Interviewer: What chemical problem does this site pose?

Designer: The target, a serine/threonine-protein phosphatase from Micrococcales, mixes charged residues and exposed loop backbone with greasy helical surfaces. A binder has to displace water from all of them while compensating the polar groups it buries.

Interviewer: The target sequence is: MPPGCCHPPRARSRPARGTRVRPDVASWGHEVPDPPGGAAVTLTLDTALRSVAGEHRSHNEDSAGCAPGYAFVADGVGGHAGGDVASWTVAHRLMSALAASGPDRFTAEDLRAAVATANADLAERARSDPSLAGMATTFTGVFCAEEAVRVVHIGDSRAYLWRDGEGRRVTRDDSLVQLLVEAGVIDPAEAAHHPRRNVILHCLAGDAEDAAHVTVLEVDARPGDRWLMSTDGLTDYVPEERVLALLGTPGGPEAVAEALVGEALDADAWDNVTVVVADVVAARADAPAGPGGERVRLAGAAADARLPATAG

The starting minibinder, 67 residues long, is: MKLIIRNIKKIKIEDKGNEITIKIFLSDDDDDDDDDVKIFVYKDEDNGDVIYLTIYFDGEKDIFRLK

The two are predicted to dock like this:
Amino acid sequence: MPPGCCHPPRARSRPARGTRVRPDVASWGHEVPDPPGGAAVTLTLDTALRSVAGEHRSHNEDSAGCAPGYAFVADGVGGHAGGDVASWTVAHRLMSALAASGPDRFTAEDLRAAVATANADLAERARSDPSLAGMATTFTGVFCAEEAVRVVHIGDSRAYLWRDGEGRRVTRDDSLVQLLVEAGVIDPAEAAHHPRRNVILHCLAGDAEDAAHVTVLEVDARPGDRWLMSTDGLTDYVPEERVLALLGTPGGPEAVAEALVGEALDADAWDNVTVVVADVVAARADAPAGPGGERVRLAGAAADARLPATAG
Amino acid sequence: MKLIIRNIKKIKIEDKGNEITIKIFLSDDDDDDDDDVKIFVYKDEDNGDVIYLTIYFDGEKDIFRLK
């Protein structure tokens, strides 16, 4: 293919002037006051998961999961059979490690260790089954701590925060095109249509170096914050300004997740589409568990009971 | 379809004004030039606009002309 012969990028709407995304992340990272009277306040998530294979894929290689304290997506890659196993493996291994931890299991150190263990399991599965060679997955998740949310990220899935009428992308894509944007070579609008937009620089593939590329960010958290984690089946097809506008739609996380998936399918997404919308809520430490309680919920490949029985 | 550059050890960016070099190192050994991913960016000397970039990846060379 000759250079510069990209296909005609559809004339997608550009972000409106005075975009709703603000670059100053620090302005929303503080002011999480403790309640009066000394009672502990626990932050939890009211979460909706939606994952679909899409009309153009025969298999869903994306995974998503949540519990009251966390929510995540994983975008499996590496071929039909391997991508679903990769995202499944990381999802289940991470949840197992987190279920075994006591209070405060969401320190940055503990999260990095859990991801490193999940990554080691990918390596073991690939050694045990050569048909899985080359399997890999992204991972993007949010994890409640007492007064903060930790964002754990590797790959080109994304996390967004909506607060006080404004939304912004929190994660940085581990992609070649993001590197080019940062070097001033292309601007952000060009990245979405670049011929090499599908090149990932870091993911979980069972390589010894992968865990070192996991980013853990800490964001001061407030009840009323809305988080979105999404695989690229949403963000490659729905403009970011539109994604952020939908996060601001009145209604609960289920309605927003359905609207986001619907937008991707209406844009004829050619990929698996997975979204997780998580609203931060405050509960007293001694309050009864809300709907779903301590229950884990799964979507996509992670919800496929057959994968543990057939994989090895 | 995603493409993954595995085993990245280091990424180095060098901006020399009208030329930017980005190297993605895949080995600890500094003489393994053939395994690295290299991106060369050339800018117009008069206005700083990017003229083209060259990507060397997996033994292949791609040239993207931007003007």

What kind of evidence do we have for replacements in this binder?

Designer: Every structure and binding effect here is computed, and none is measured.

Interviewer: Does L3Q+I24M leave binding better or worse than at the start?

Designer: Neither; predicted binding is about equal, so the starting design stays. In the binder's N-terminal loop, Q3 trades leucine's contact with target V199 for a hydrogen bond to target R196. On its second strand, position 24 switches from target L179 to L201.

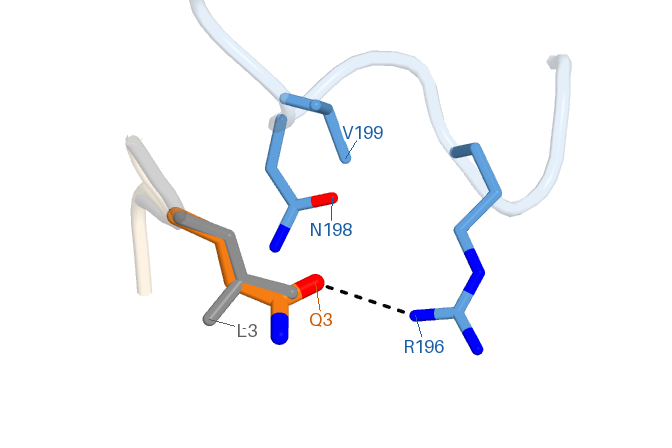
L3Q near target R196, N198 and V199, with the old side chain gray, the new one orange and target residues blue. Each close-up shows one of several predicted models, with close polar atoms joined by dashes; the text follows the consensus of the predictions, so the two can differ.

Interviewer: In what direction, if any, does R6L+I13V move binding?

Designer: Downward, as predicted, with no reliable pose. The binder's loop residue R6 pairs with target D207 and hydrogen-bonds to the backbone of target A205. Leucine's side chain can do neither, though shortening first-strand I13, which grazes target L179, may also matter.

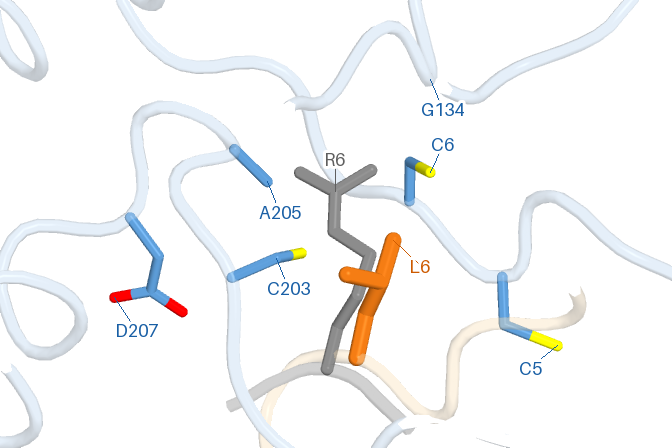
R6L near target G134, A205 and D207.

Interviewer: True or false: the L3E+I4V+E60K+F64Y mutant binds about as well as the start?

Designer: False; it is predicted to bind better and becomes the best design so far. Binder E3 gains a salt bridge to target R196 and keeps its backbone hydrogen bonds to target N198 and I200. The smaller V4 retains target C203 but loses V77. On the binder's fifth strand, Y64 retains target P195 but loses H194, while position 60 still has no lasting contact. The new charge pair plausibly helps, but no replacement is isolated.

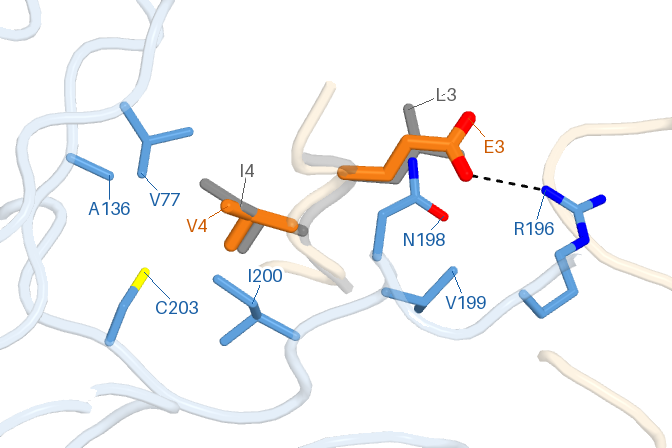
L3E+I4V near target V77, R196 and C203.

Interviewer: With all four carried forward, is R6F+F57M better or worse?

Designer: Far worse in the prediction, and its placement is uncertain. Phenylalanine cannot reproduce arginine's salt bridge to target D207. The binder's fourth-strand F57 only brushes target R196, and its share is unclear.

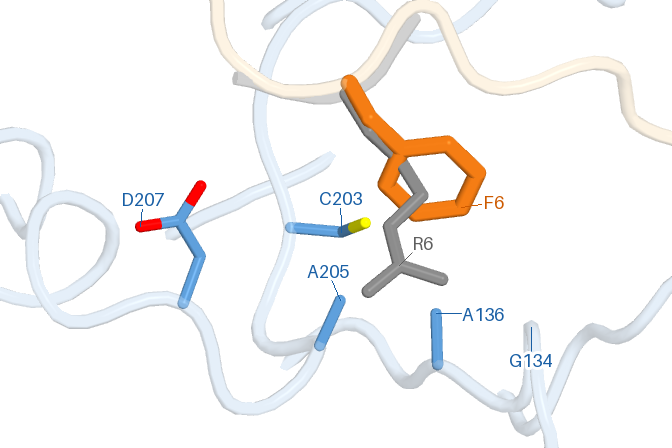
R6F near target C203, A205 and D207.

Interviewer: Which way does K2L+R6M+K9Y+I55Q take binding?

Designer: Sharply downward in the model, without a dependable pose. The binder gives up the charges that pair loop residue K2 with target D75, D156 and D232, R6 with target D207, and first-strand K9 with target E209. That probably matters more than changing fourth-strand I55, which scarcely reaches the target.

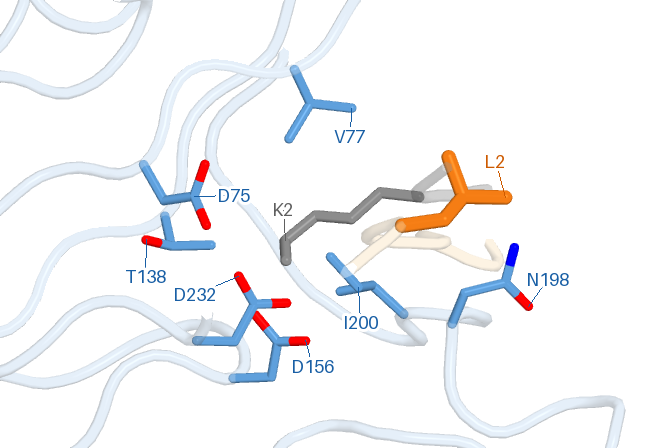
K2L, laid onto the earlier design's pose, near target D75, D156 and D232.

Interviewer: Suppose I claim that R6F+D62E matches the best design so far.

Designer: False; predicted binding is far worse, and no pose is trustworthy. Besides removing arginine's charge, it lengthens the binder's fifth-strand acid that pairs with target R196. Either could contribute.

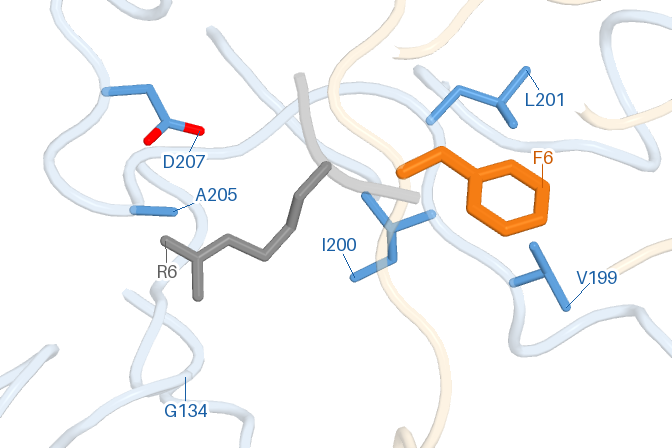
R6F near target L201, A205 and D207.

Interviewer: Does R6F+K67Q help or hurt?

Designer: It hurts predicted binding. Binder F6 rests against target G134 and A205, but arginine's hydrogen bond and salt bridge are gone, and binder I8 loses target H202. The binder's terminal position 67 has no stable contact either way, suggesting that ring packing poorly substitutes for those polar bonds.

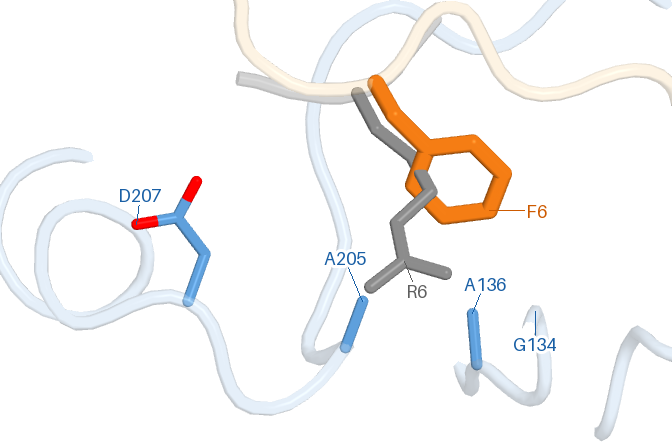
R6F near target G134, A205 and D207.

Interviewer: Where does I8V+I24W send binding?

Designer: Far down, by prediction, with the pose unresolved. The binder's loop residue I8 lies against target L201 and H202, while I24 skims target L176, L179 and L201. Valine may reach too little, or tryptophan may crowd its neighbours.

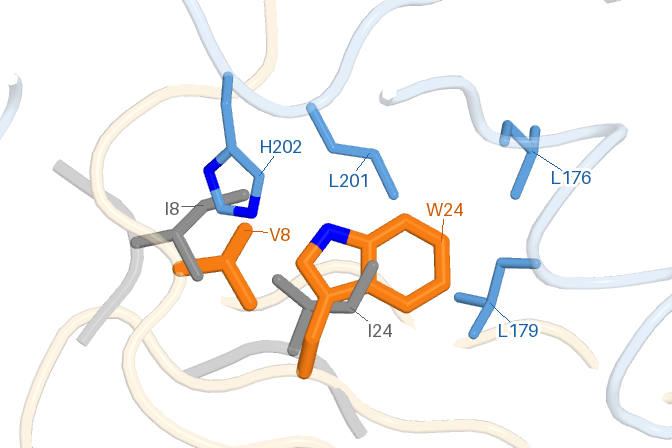
I8V+I24W near target L176, L179, L201 and H202.

Interviewer: True or false: E3A+K9R leaves binding about equal?

Designer: False; it is expected to bind worse. Binder A3 keeps the backbone hydrogen bonds but loses the salt bridge to target R196. Binder R9, though still positive, no longer holds target E209, so preserving a charge need not preserve its pairing.

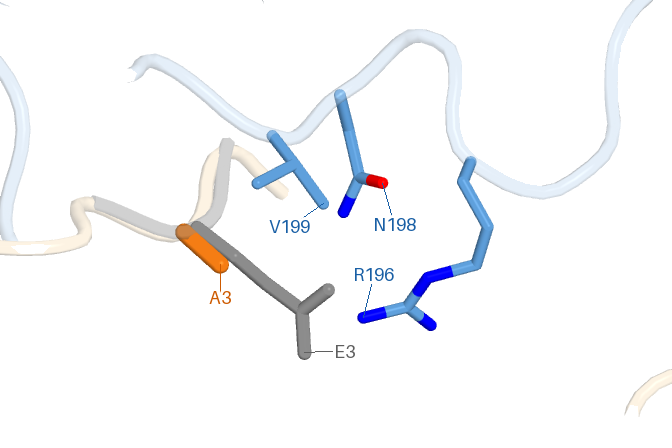
E3A near target R196, N198 and V199.

Interviewer: Is V4I+I5L+R6Y+F57M better or worse?

Designer: Neither; computed binding is about the same, and the mutant is not kept. Binder I4 regains target V77, L5 preserves packing with target V199 and L201, and M57 settles against target R196 and V199. Binder Y6 loses arginine's contacts but hydrogen-bonds to the backbone of target G134, while I8 loses target H202. The new bond and extra packing may offset the losses.

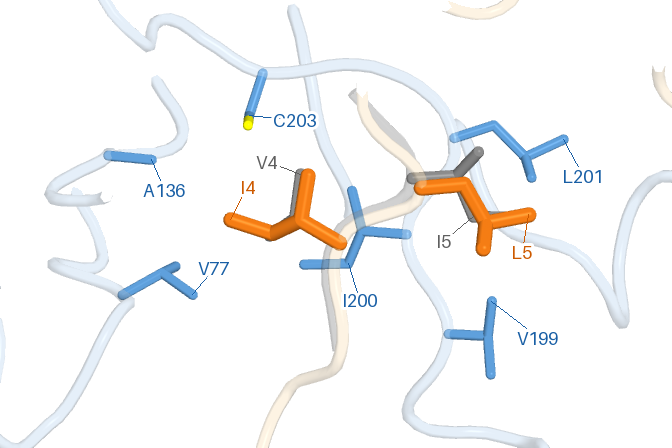
V4I+I5L near target V77, V199, L201 and C203.

Interviewer: In what direction does I8T+F57T move things?

Designer: Predicted binding falls steeply, with no convincing pose. Threonine is smaller and more polar than either original residue. At binder position 8 it probably covers target L201 poorly, and at 57 it might loosen the binder's own fold.

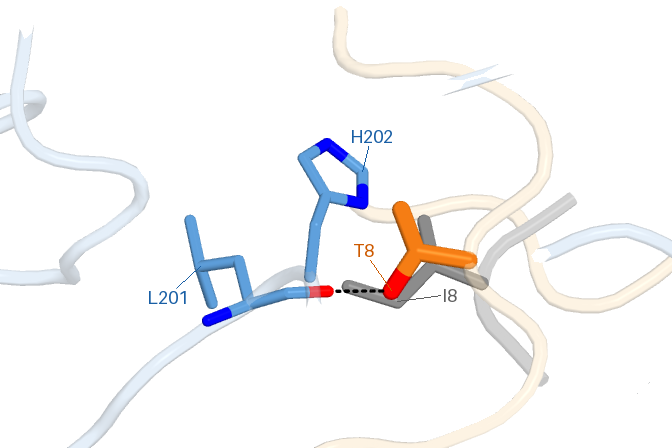
I8T near target L201 and H202.

Interviewer: My claim is that E3L+V4I+K38E+Y64F equals the best design so far.

Designer: False; modelled binding is worse. Binder L3 exchanges the salt bridge to target R196 for packing against target V199. Binder I4 adds target V77 and F64 adds target R196, while R6 loses its packing against target A205. Third-strand position 38 stays out of steady contact. The added nonpolar contact apparently fails to repay the losses.

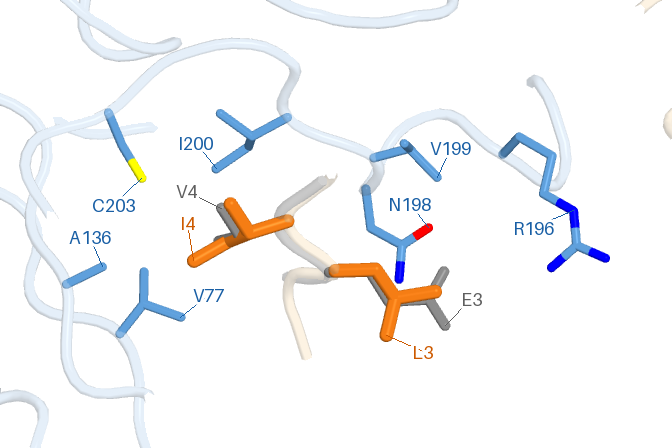
E3L+V4I near target V77, R196, V199 and C203.

Interviewer: Does K2R+I39Q strengthen or weaken binding?

Designer: It weakens predicted binding. Binder R2 keeps lysine's partners, but third-strand Q39 loses isoleucine's contact with target L180. Nearby packing shifts, with binder Y42 replacing V41 against target V185. A polar amide may suit this greasy patch poorly, though arginine could share the blame.

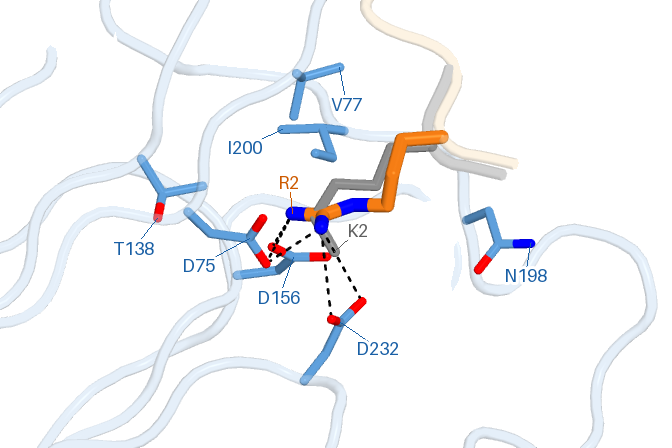
K2R near target D75, D156 and D232.

Interviewer: Which way does binding go with E3A+I24V+I39F+L66R?

Designer: Far downward in the prediction, leaving no reliable placement. The binder loses the acid facing target R196, shrinks a side chain near target L179 and enlarges one against target L180. It also adds charge at loop position 66, previously without steady contact. These effects cannot be separated.

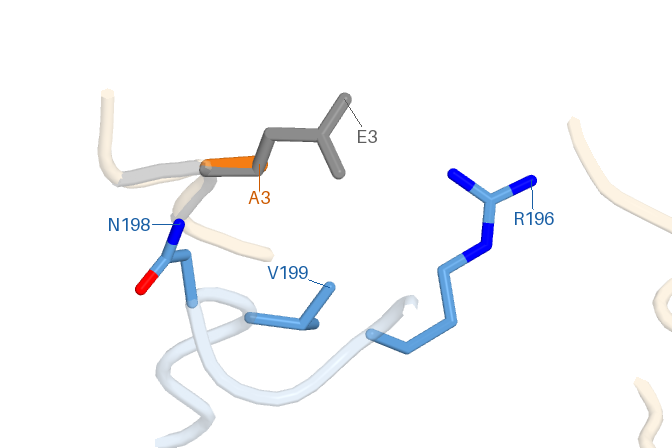
E3A near target R196, N198 and V199.

Interviewer: True or false: K23R+V41A makes little difference?

Designer: False; it is predicted to bind far better and becomes the best design so far. On the binder's third strand, A41 still touches target V185, while second-strand position 23 has no lasting contact before or after. Binder I13 and I22 now meet target A183, and binder I20 meets target V185. The smaller alanine may let the sheet settle closer, though K23R could contribute.

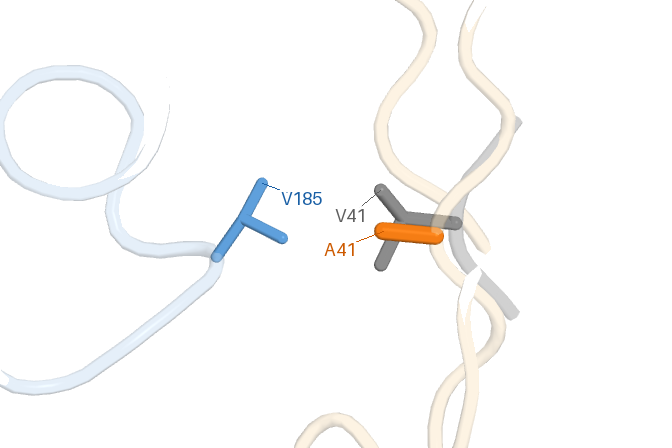
V41A beside target V185.

Interviewer: Building on that mutant, is E3L+I22W+I24L+A41L better or worse?

Designer: Far worse, as computed, with no dependable pose. It removes the charge facing target R196, reshapes the contact with target L179, and adds bulk opposite target A183 and V185. Crowding is plausible, but so is the cost of the lost salt bridge.

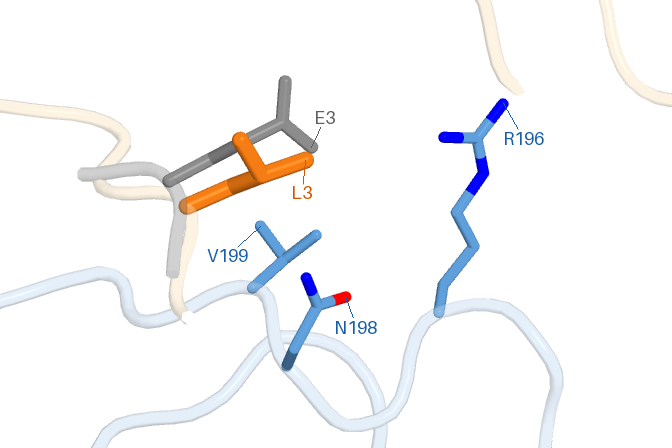
E3L near target R196, N198 and V199.

Interviewer: In what direction, if any, does V4F+I8R move binding?

Designer: Far downward, by prediction. Binder F4 spreads beyond target C203 to I200, L201, H202 and A205. However, binder R8 abandons target L201 and only grazes E209, and binder R6 loses its packing against target A205. The ring may intrude on its neighbours, while a charged group probably suits the leucine surface poorly.

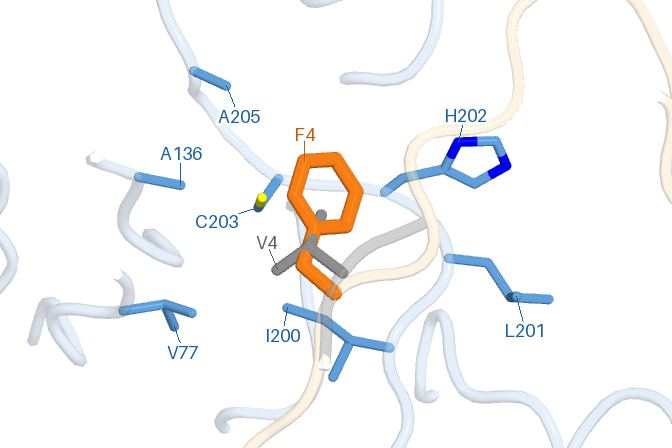
V4F near target I200, L201, H202, C203 and A205.

Interviewer: Which design comes out best overall?

Designer: The one carrying L3E+I4V+K23R+V41A+E60K+F64Y. It is predicted to bind far better than the start, with a confidently modelled interface. Its sequence is: MKEVIRNIKKIKIEDKGNEITIRIFLSDDDDDDDDDVKIFAYKDEDNGDVIYLTIYFDGKKDIYRLK

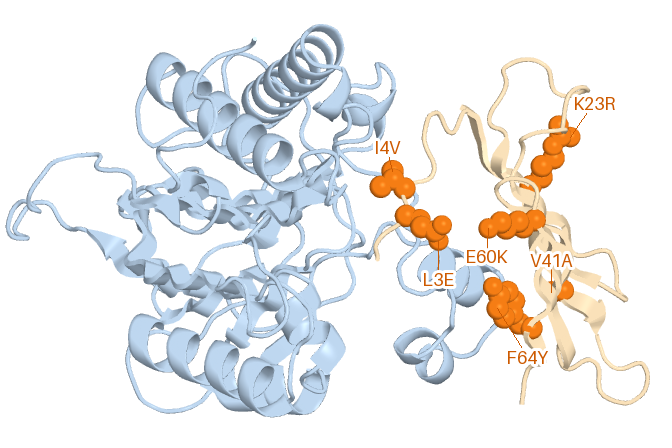
The final complex, with the target pale blue, the binder pale orange and side chains that differ from the start as orange spheres.

Interviewer: What does this target want from a binder?

Designer: The predictions favor an N-terminal loop whose backbone, at positions 3 and 5, pairs with target N198 and I200. Around it they favor complementary charges: binder K2 for target D75, D156 and D232, E3 for target R196, and R6 for target D207. Binder D62 and Y64 also engage target R196. Aliphatic side chains at binder positions 4, 5 and 8 cover target C203, V199 and L201.

On the binder's sheet, they favor isoleucines facing target L179, L180, A183 and V185, with a small residue at binder position 41. They generally disfavor removing the loop's charges, putting polar residues at binder positions 8 or 39, and adding large rings at 4, 22 or 24. Since every mutant combines replacements, each of these preferences remains an inference.